Engineer: The target is single-stranded DNA-binding protein: MNLNKAILVGRLTQDPQSRSLPSGQSVVSFGLATGRFYTDKNGEKKQQTEFHNIVMFGKLAEIASQYLTKGSLALIEGRLQTRSWQDSSGNQRWRTEIIAERLQLGPKSAGKVTPATASEQKSPKEEIPIIEEKEIDVKDIPF

The starting design is an antibody Fv: VH: QVQLVQSGAEVKKPGSSVKVSCKASGGTFTDYTDHWVRQAPGQGLEWIGRIHPSDGTTNYNQKFKGRATITADKSTSTAYMELSSLRSEDTAVYYCARDDEILPGSLYYWGQGTLVTVSS VL: QIQLTQSPSSLSASVGDRVTITCSASSSIEVIYWYQQKPGKAPKAWIYYNDILDSGVPSRFSGSGSGTDYTLTISSLQPEDFATYYCQQNYFGLSTFGGGTKVEIK

Structure prediction before any mutation:
Amino acid sequence: MNLNKAILVGRLTQDPQSRSLPSGQSVVSFGLATGRFYTDKNGEKKQQTEFHNIVMFGKLAEIASQYLTKGSLALIEGRLQTRSWQDSSGNQRWRTEIIAERLQLGPKSAGKVTPATASEQKSPKEEIPIIEEKEIDVKDIPF
Amino acid sequence: QVQLVQSGAEVKKPGSSVKVSCKASGGTFTDYTDHWVRQAPGQGLEWIGRIHPSDGTTNYNQKFKGRATITADKSTSTAYMELSSLRSEDTAVYYCARDDEILPGSLYYWGQGTLVTVSS
Amino acid sequence: QIQLTQSPSSLSASVGDRVTITCSASSSIEVIYWYQQKPGKAPKAWIYYNDILDSGVPSRFSGSGSGTDYTLTISSLQPEDFATYYCQQNYFGLSTFGGGTKVEIK
Repeated sequence: MNLNKAILVGRLTQDPQSRSLPSGQSVVSFGLATGRFYTDKNGEKKQQTEFHNIVMFGKLAEIASQYLTKGSLALIEGRLQTRSWQDSSGNQRWRTEIIAERLQLGPKSAGKVTPATASEQKSPKEEIPIIEEKEIDVKDIPF
Repeated sequence: QVQLVQSGAEVKKPGSSVKVSCKASGGTFTDYTDHWVRQAPGQGLEWIGRIHPSDGTTNYNQKFKGRATITADKSTSTAYMELSSLRSEDTAVYYCARDDEILPGSLYYWGQGTLVTVSS
Repeated sequence: QIQLTQSPSSLSASVGDRVTITCSASSSIEVIYWYQQKPGKAPKAWIYYNDILDSGVPSRFSGSGSGTDYTLTISSLQPEDFATYYCQQNYFGLSTFGGGTKVEIK
């Protein structure tokens, strides 16, 4: 029995970097910041921030590049994948990435509030789209 | 569309050297690594080395260290691989391939290949 | 340098067969890439990051594995799958390829 799963809710640290590969495959990467707030033994409020590297392929990548920008709120589900390289000084380096399997977009108002109708509030919860890479079949997409 | 275009086929004598070029066109890359891979007739792929043009960092397959020299000109998006002290077993198709900072090490872009024949 | 050993070096199978190609690393690695090469052509990227299929790769292909042992599987072999498949790693900036597996259709 084994499990490799990460589930994160956080904000993008930069606009997504995207590429189209020669096959037409879309790839996107970005950083995601997650925060933790706590009160220490002296009663002082503290914040701890962790930074994560996100990589997305295919349909997820297309959605991310279209709808996400620096500061956007997103929920990411994926698996951890560590890779290594040697930097220009000859030092061994490591990067743990999250290969995304599911993306949920945060509410549009979460970091960008438009005051066009400041007195109006809607009670219904905004539906957050759930997009899974493995559930999209190319045959089901109209041409 | 990104294209890697390599220099033409070469016939060389044993003991000489060859320099193959690889020029990218049709795309914009800010950070990338160029790799050189060869394939002898009927054989598998063999990695020669790489260069990161932004800082000039190179890494070589130990088998070719001392004989292979990989250089790049970032302003023309061109990489070069020079192989010295050629022998008949160096006869191969030489490929350039390029990755991208977004997925480093994944060789998405391949040149058409350059046949180098070493014969007396 | 990490050596990659592919097995088998060649195989012949019937249309519809399940085909499994293995790639074993001499020490633990994190990421494997798979390439398809047809005769007279440059290799094509096929599977990334162990199990991500490139666009246009049929769903009958899959990748799996971790540590030192990786596989490429074709669930139902088709005539167009005739090719040589290579695994590749680039741990710490030093890349190696497996020896290749030639797949032939009976």

How does it sit?

Analyst: Structures and binding changes alike come from computational prediction, not laboratory measurement. HC and LC mark the antibody's heavy and light chains, each numbered sequentially; unprefixed residues are the target's.

The Fv lies mostly across strands. CDR-H3 forms salt bridges with Arg19 and covers Leu21, Pro22, Val27 and Phe57, while CDR-H2 meets Gln86 and Ser88. CDR-L2 reaches Ser23, Arg79 and Glu97, and the other light-chain loops lie along Gln81 to Trp85.

Engineer: What does HC Asp55→Thr do?

Analyst: Computed binding goes up. In CDR-H2, aspartate simply rests against Ser88; threonine keeps that contact and hydrogen-bonds to the Ser88 backbone. Its hydroxyl can donate a bond where a carboxylate cannot, which may suit this loop. This becomes the working design.

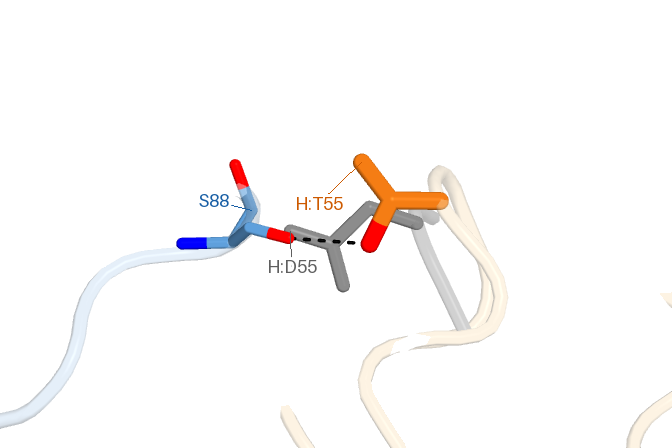
HC Asp55→Thr beside Ser88, with the old side chain gray, the new one orange and target residues blue. These views use one predicted model apiece and draw its polar contacts as dashes; some don't hold up in repeat predictions, and the text doesn't count them.

Engineer: And HC Glu101→Asp with LC Asn90→Asp?

Analyst: The pair outperforms in silico and is carried forward. In CDR-H3, the shorter acid keeps the Arg19 salt bridge and Gln17 hydrogen bond. LC position 90, in CDR-L3, only grazes the target either way. The contacts don't explain the gain, and neither substitution can be credited alone.

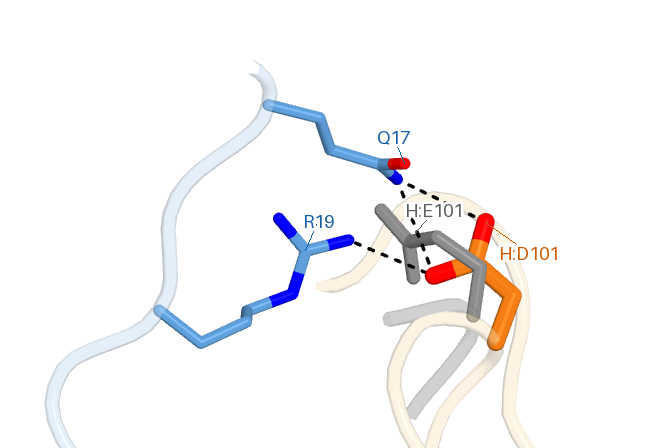
HC Glu101→Asp with Gln17 and Arg19.

Engineer: What about LC Phe92→Ser?

Analyst: It is predicted to be harmless. This CDR-L3 ring lies against Ser84, Trp85, Gln92 and Trp94. Serine gives that up but makes a backbone hydrogen bond to Gln86, possibly compensating. The working design keeps phenylalanine.

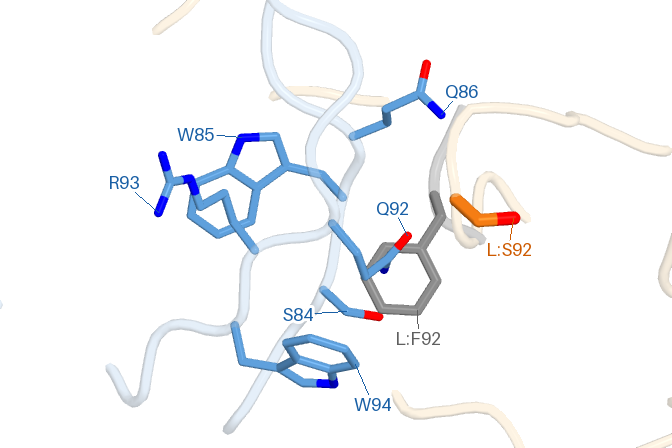
LC Phe92→Ser among Ser84, Trp85, Gln86, Gln92 and Trp94.

Engineer: How does HC Thr57→Tyr fare?

Analyst: Computed binding holds steady. This CDR-H2 position trades a hydrogen bond with the Ser88 backbone for ring contact with Ser89 and Gly90, apparently an even exchange. Threonine stays.

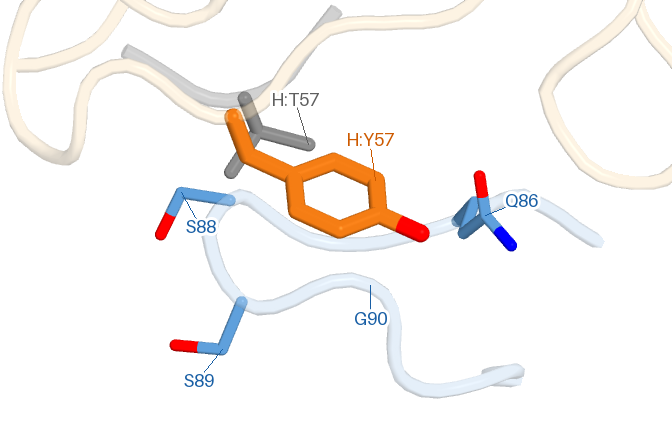
HC Thr57→Tyr near Ser88, Ser89 and Gly90.

Engineer: And LC Tyr91→Thr?

Analyst: It is expected to leave affinity about the same and is not adopted. Either side chain merely brushes Ser84 from CDR-L3, so there seems little to lose.

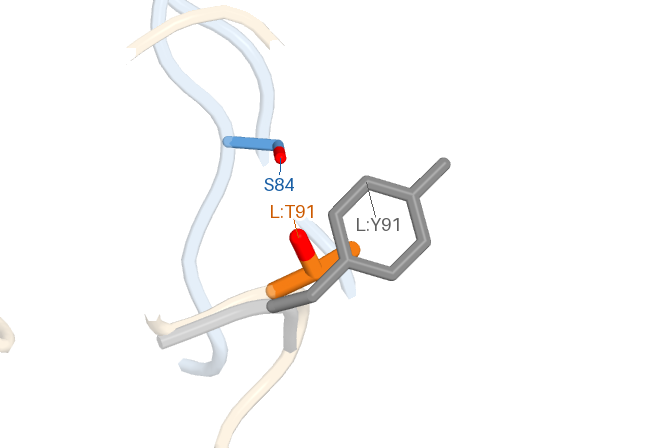
LC Tyr91→Thr beside Ser84.

Engineer: What happens with HC Ser54→Glu?

Analyst: The candidate performs comparably in silico. Serine skims Ser88 from CDR-H2, and glutamate finds no lasting partner for its charge. The working design is unchanged.

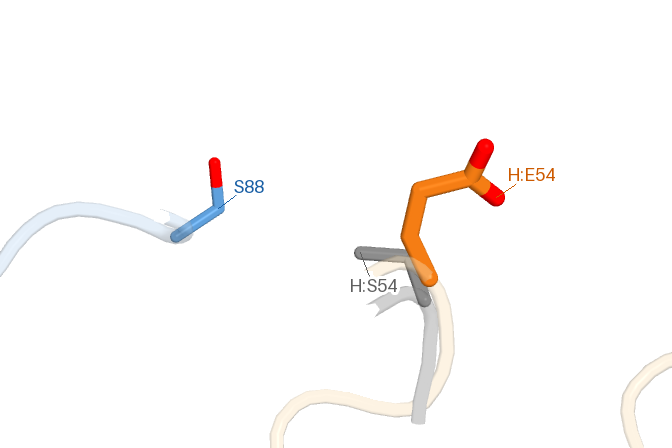
HC Ser54→Glu near Ser88.

Engineer: And HC Tyr109→Lys?

Analyst: Computed binding goes down sharply. The CDR-H3 tyrosine rests on Pro22, whereas lysine makes no stable target contact. Aromatic faces pair well with proline rings, and a flexible, charged chain is probably a poor replacement. Tyrosine stays.

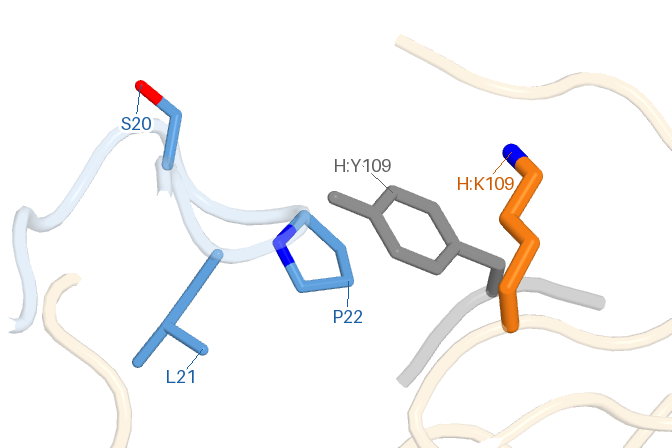
HC Tyr109→Lys with Ser20, Leu21 and Pro22.

Engineer: What about its neighbor, HC Tyr108→Pro?

Analyst: This is expected to enhance affinity, and it joins the working design. Tyrosine touches Leu21 and Pro22; proline retains only Leu21. Elsewhere, HC Arg50 gains a hydrogen bond to the Gln86 backbone and LC Ile52 meets Ile99. Proline may stiffen CDR-H3 in a useful shape, since local contact alone doesn't explain the gain.

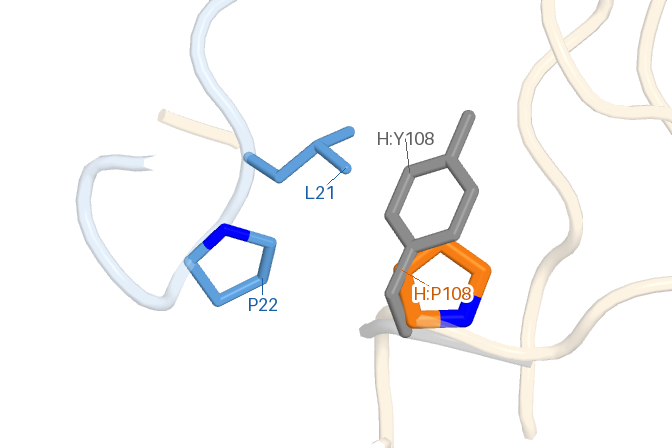
HC Tyr108→Pro beside Leu21 and Pro22.

Engineer: How do HC Thr55→Val and HC Tyr109→Asn do together?

Analyst: The candidate underperforms in silico and is set aside. Valine still touches Ser88 but lacks the hydroxyl to bond with its backbone. Asparagine still meets Pro22, though without an aromatic face. Either loss, or both, could be responsible.

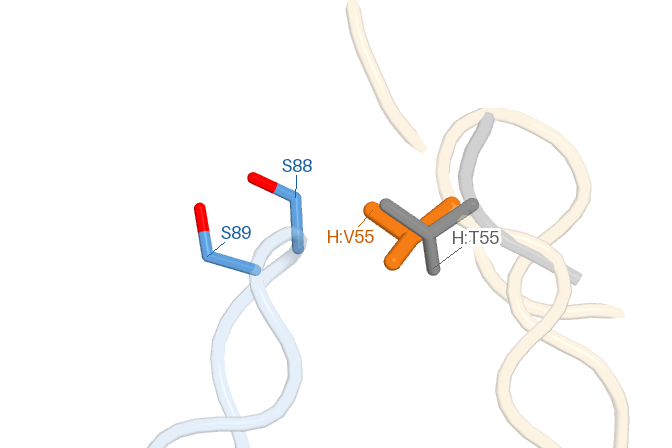
HC Thr55→Val near Ser88 and Ser89.

Engineer: And LC Tyr49→Val with LC Gly93→Asn?

Analyst: Together they are predicted to be very harmful, and neither is kept. The CDR-L2 tyrosine hydrogen-bonds to Arg83 and Glu97, bonds to Arg79 through its backbone, and lies against Ile99. Valine touches only Gln81. In CDR-L3, asparagine adds a bond to the backbone of Gln86, a residue glycine hardly reaches, while HC Arg50 loses its bonds there. Losing the tyrosine's network is a plausible cause, but the pairing leaves that unproven.

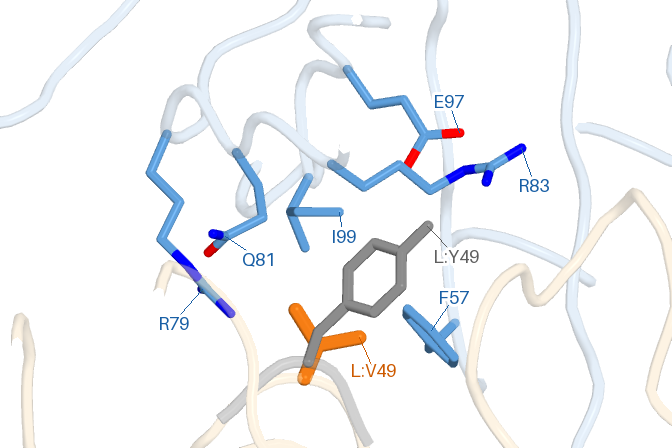
LC Tyr49→Val among Arg79, Gln81, Arg83, Glu97 and Ile99.

Engineer: What about HC Arg50→Phe with HC Pro104→Leu?

Analyst: Computed binding is essentially unchanged. In CDR-H2, phenylalanine replaces hydrogen bonding to Gln86 with packing. In CDR-H3, proline's contact with Arg83 gives way to a backbone hydrogen bond, and leucine reaches Trp85. The effects may cancel or both be small. Neither is carried forward.

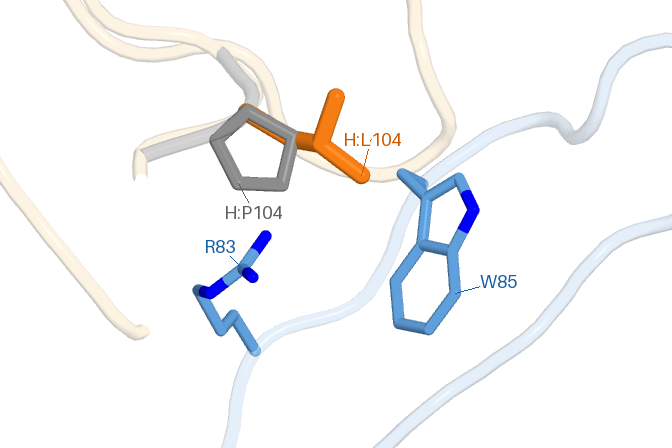
HC Pro104→Leu near Arg83 and Trp85, with the old binder overlaid on the new pose.

Engineer: And LC Phe92→Leu?

Analyst: It matches the working design in silico and is not adopted. Of the ring's broad contact patch, leucine retains only Gln92. With serine also tolerated, that aromatic packing appears dispensable.

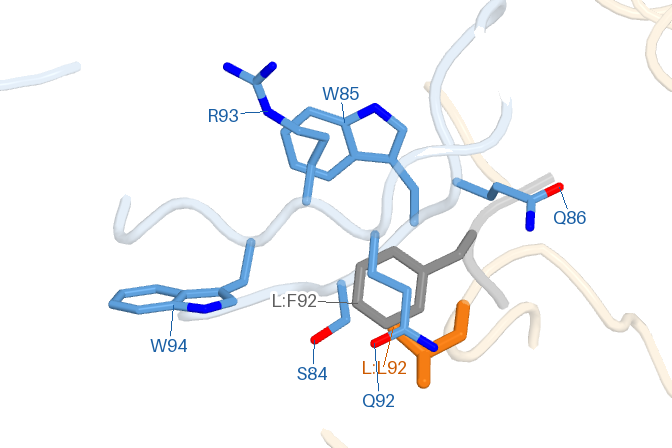
LC Phe92→Leu among Ser84, Trp85, Gln92, Arg93 and Trp94.

Engineer: What comes of HC Ile102→Glu with HC Leu103→Ile?

Analyst: This CDR-H3 pair is expected to reduce affinity and is dropped. Glutamate keeps Val27 and hydrogen-bonds to Ser29, but loses packing against Arg19 and Val28. The new isoleucine keeps Leu21 and Phe57 but loses Val27. A charge on this largely nonpolar patch may be costly, as may the altered branching beside it.

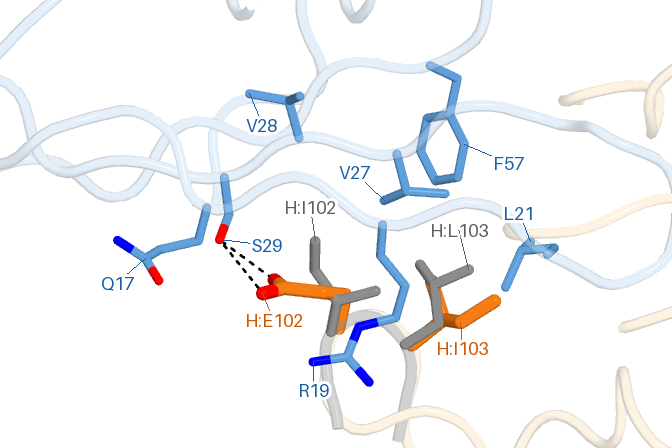
HC Ile102→Glu and HC Leu103→Ile with Arg19, Leu21, Val27, Ser29 and Phe57.

Engineer: And LC Asp54→Gly?

Analyst: It underperforms by a wide margin in silico, so aspartate stays. Its CDR-L2 hydrogen bond to Ser23 disappears, and glycine scarcely reaches Ser23 or Gln25. LC Tyr49 also loses its bond to Arg79, and LC Ile52 its contact with Ile99, suggesting that glycine loosens the wider loop.

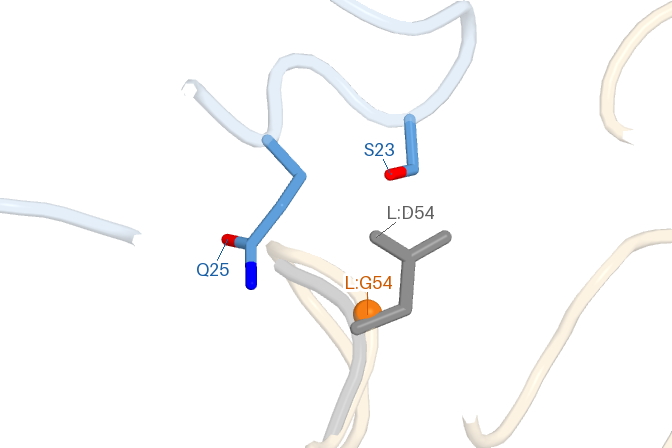
LC Asp54→Gly beside Ser23 and Gln25.

Engineer: How about LC Ser55→Asn?

Analyst: It is predicted to be neutral. Asparagine preserves this CDR-L2 position's contacts with Ser23 and Gln25, adding Gly24 and a bond to the Ser23 backbone. That bond may merely replace one to water. Serine remains.

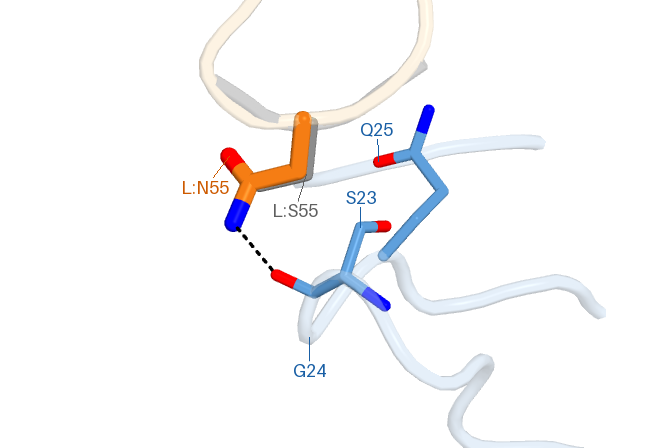
LC Ser55→Asn with Ser23, Gly24 and Gln25.

Engineer: And HC Arg50→Leu?

Analyst: Computed binding stays level, and arginine is retained. Leucine loses the hydrogen bonds to Gln86 and finds no steady replacement, so those bonds seem to contribute little overall.

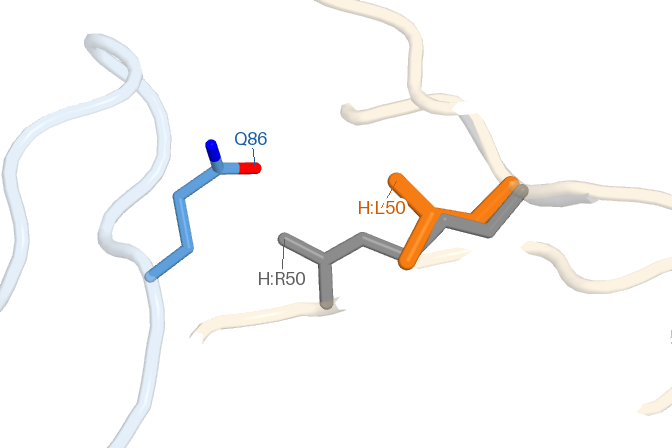
HC Arg50→Leu near Gln86.

Engineer: Which candidate ranks highest overall?

Analyst: The working design, with HC Asp55→Thr, HC Glu101→Asp, HC Tyr108→Pro and LC Asn90→Asp: VH: QVQLVQSGAEVKKPGSSVKVSCKASGGTFTDYTDHWVRQAPGQGLEWIGRIHPSTGTTNYNQKFKGRATITADKSTSTAYMELSSLRSEDTAVYYCARDDDILPGSLPYWGQGTLVTVSS VL: QIQLTQSPSSLSASVGDRVTITCSASSSIEVIYWYQQKPGKAPKAWIYYNDILDSGVPSRFSGSGSGTDYTLTISSLQPEDFATYYCQQDYFGLSTFGGGTKVEIK

It far outperforms the start in silico, with a moderately confident predicted interface.

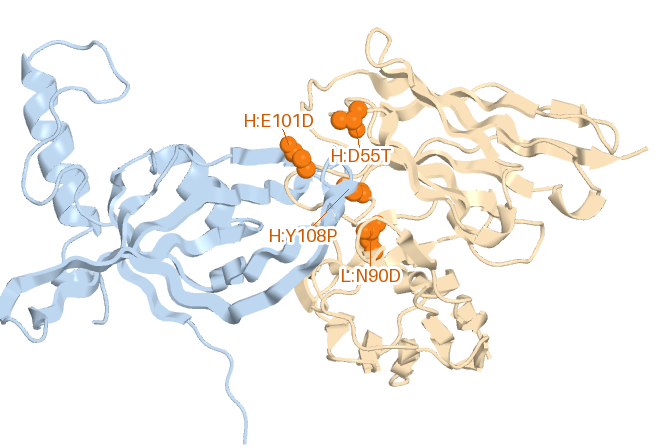
The final complex, with the target pale blue, the binder pale orange and side chains differing from the start as orange spheres.

Engineer: What does this target want from a binder?

Analyst: The predictions favor an aromatic ring at HC 109 against Pro22, a hydrogen-bonding aspartate at LC 54 beside Ser23, threonine at HC 55 for the Ser88 backbone, and proline at HC 108 against Leu21. Less certainly, because the evidence comes from paired substitutions, they favor tyrosine at LC 49 between Arg83 and Glu97, nonpolar HC Ile102 and HC Leu103 over Val27, and aspartates at LC 90 and HC 101, the latter facing Arg19.

They tolerate the replacements tried at HC 50, 54 and 57 and LC 55, 91 and 92, even where contacts look extensive. They disfavor lysine at HC 109 and glycine at LC 54, and caution against shrinking LC Tyr49 or placing charge over Val27.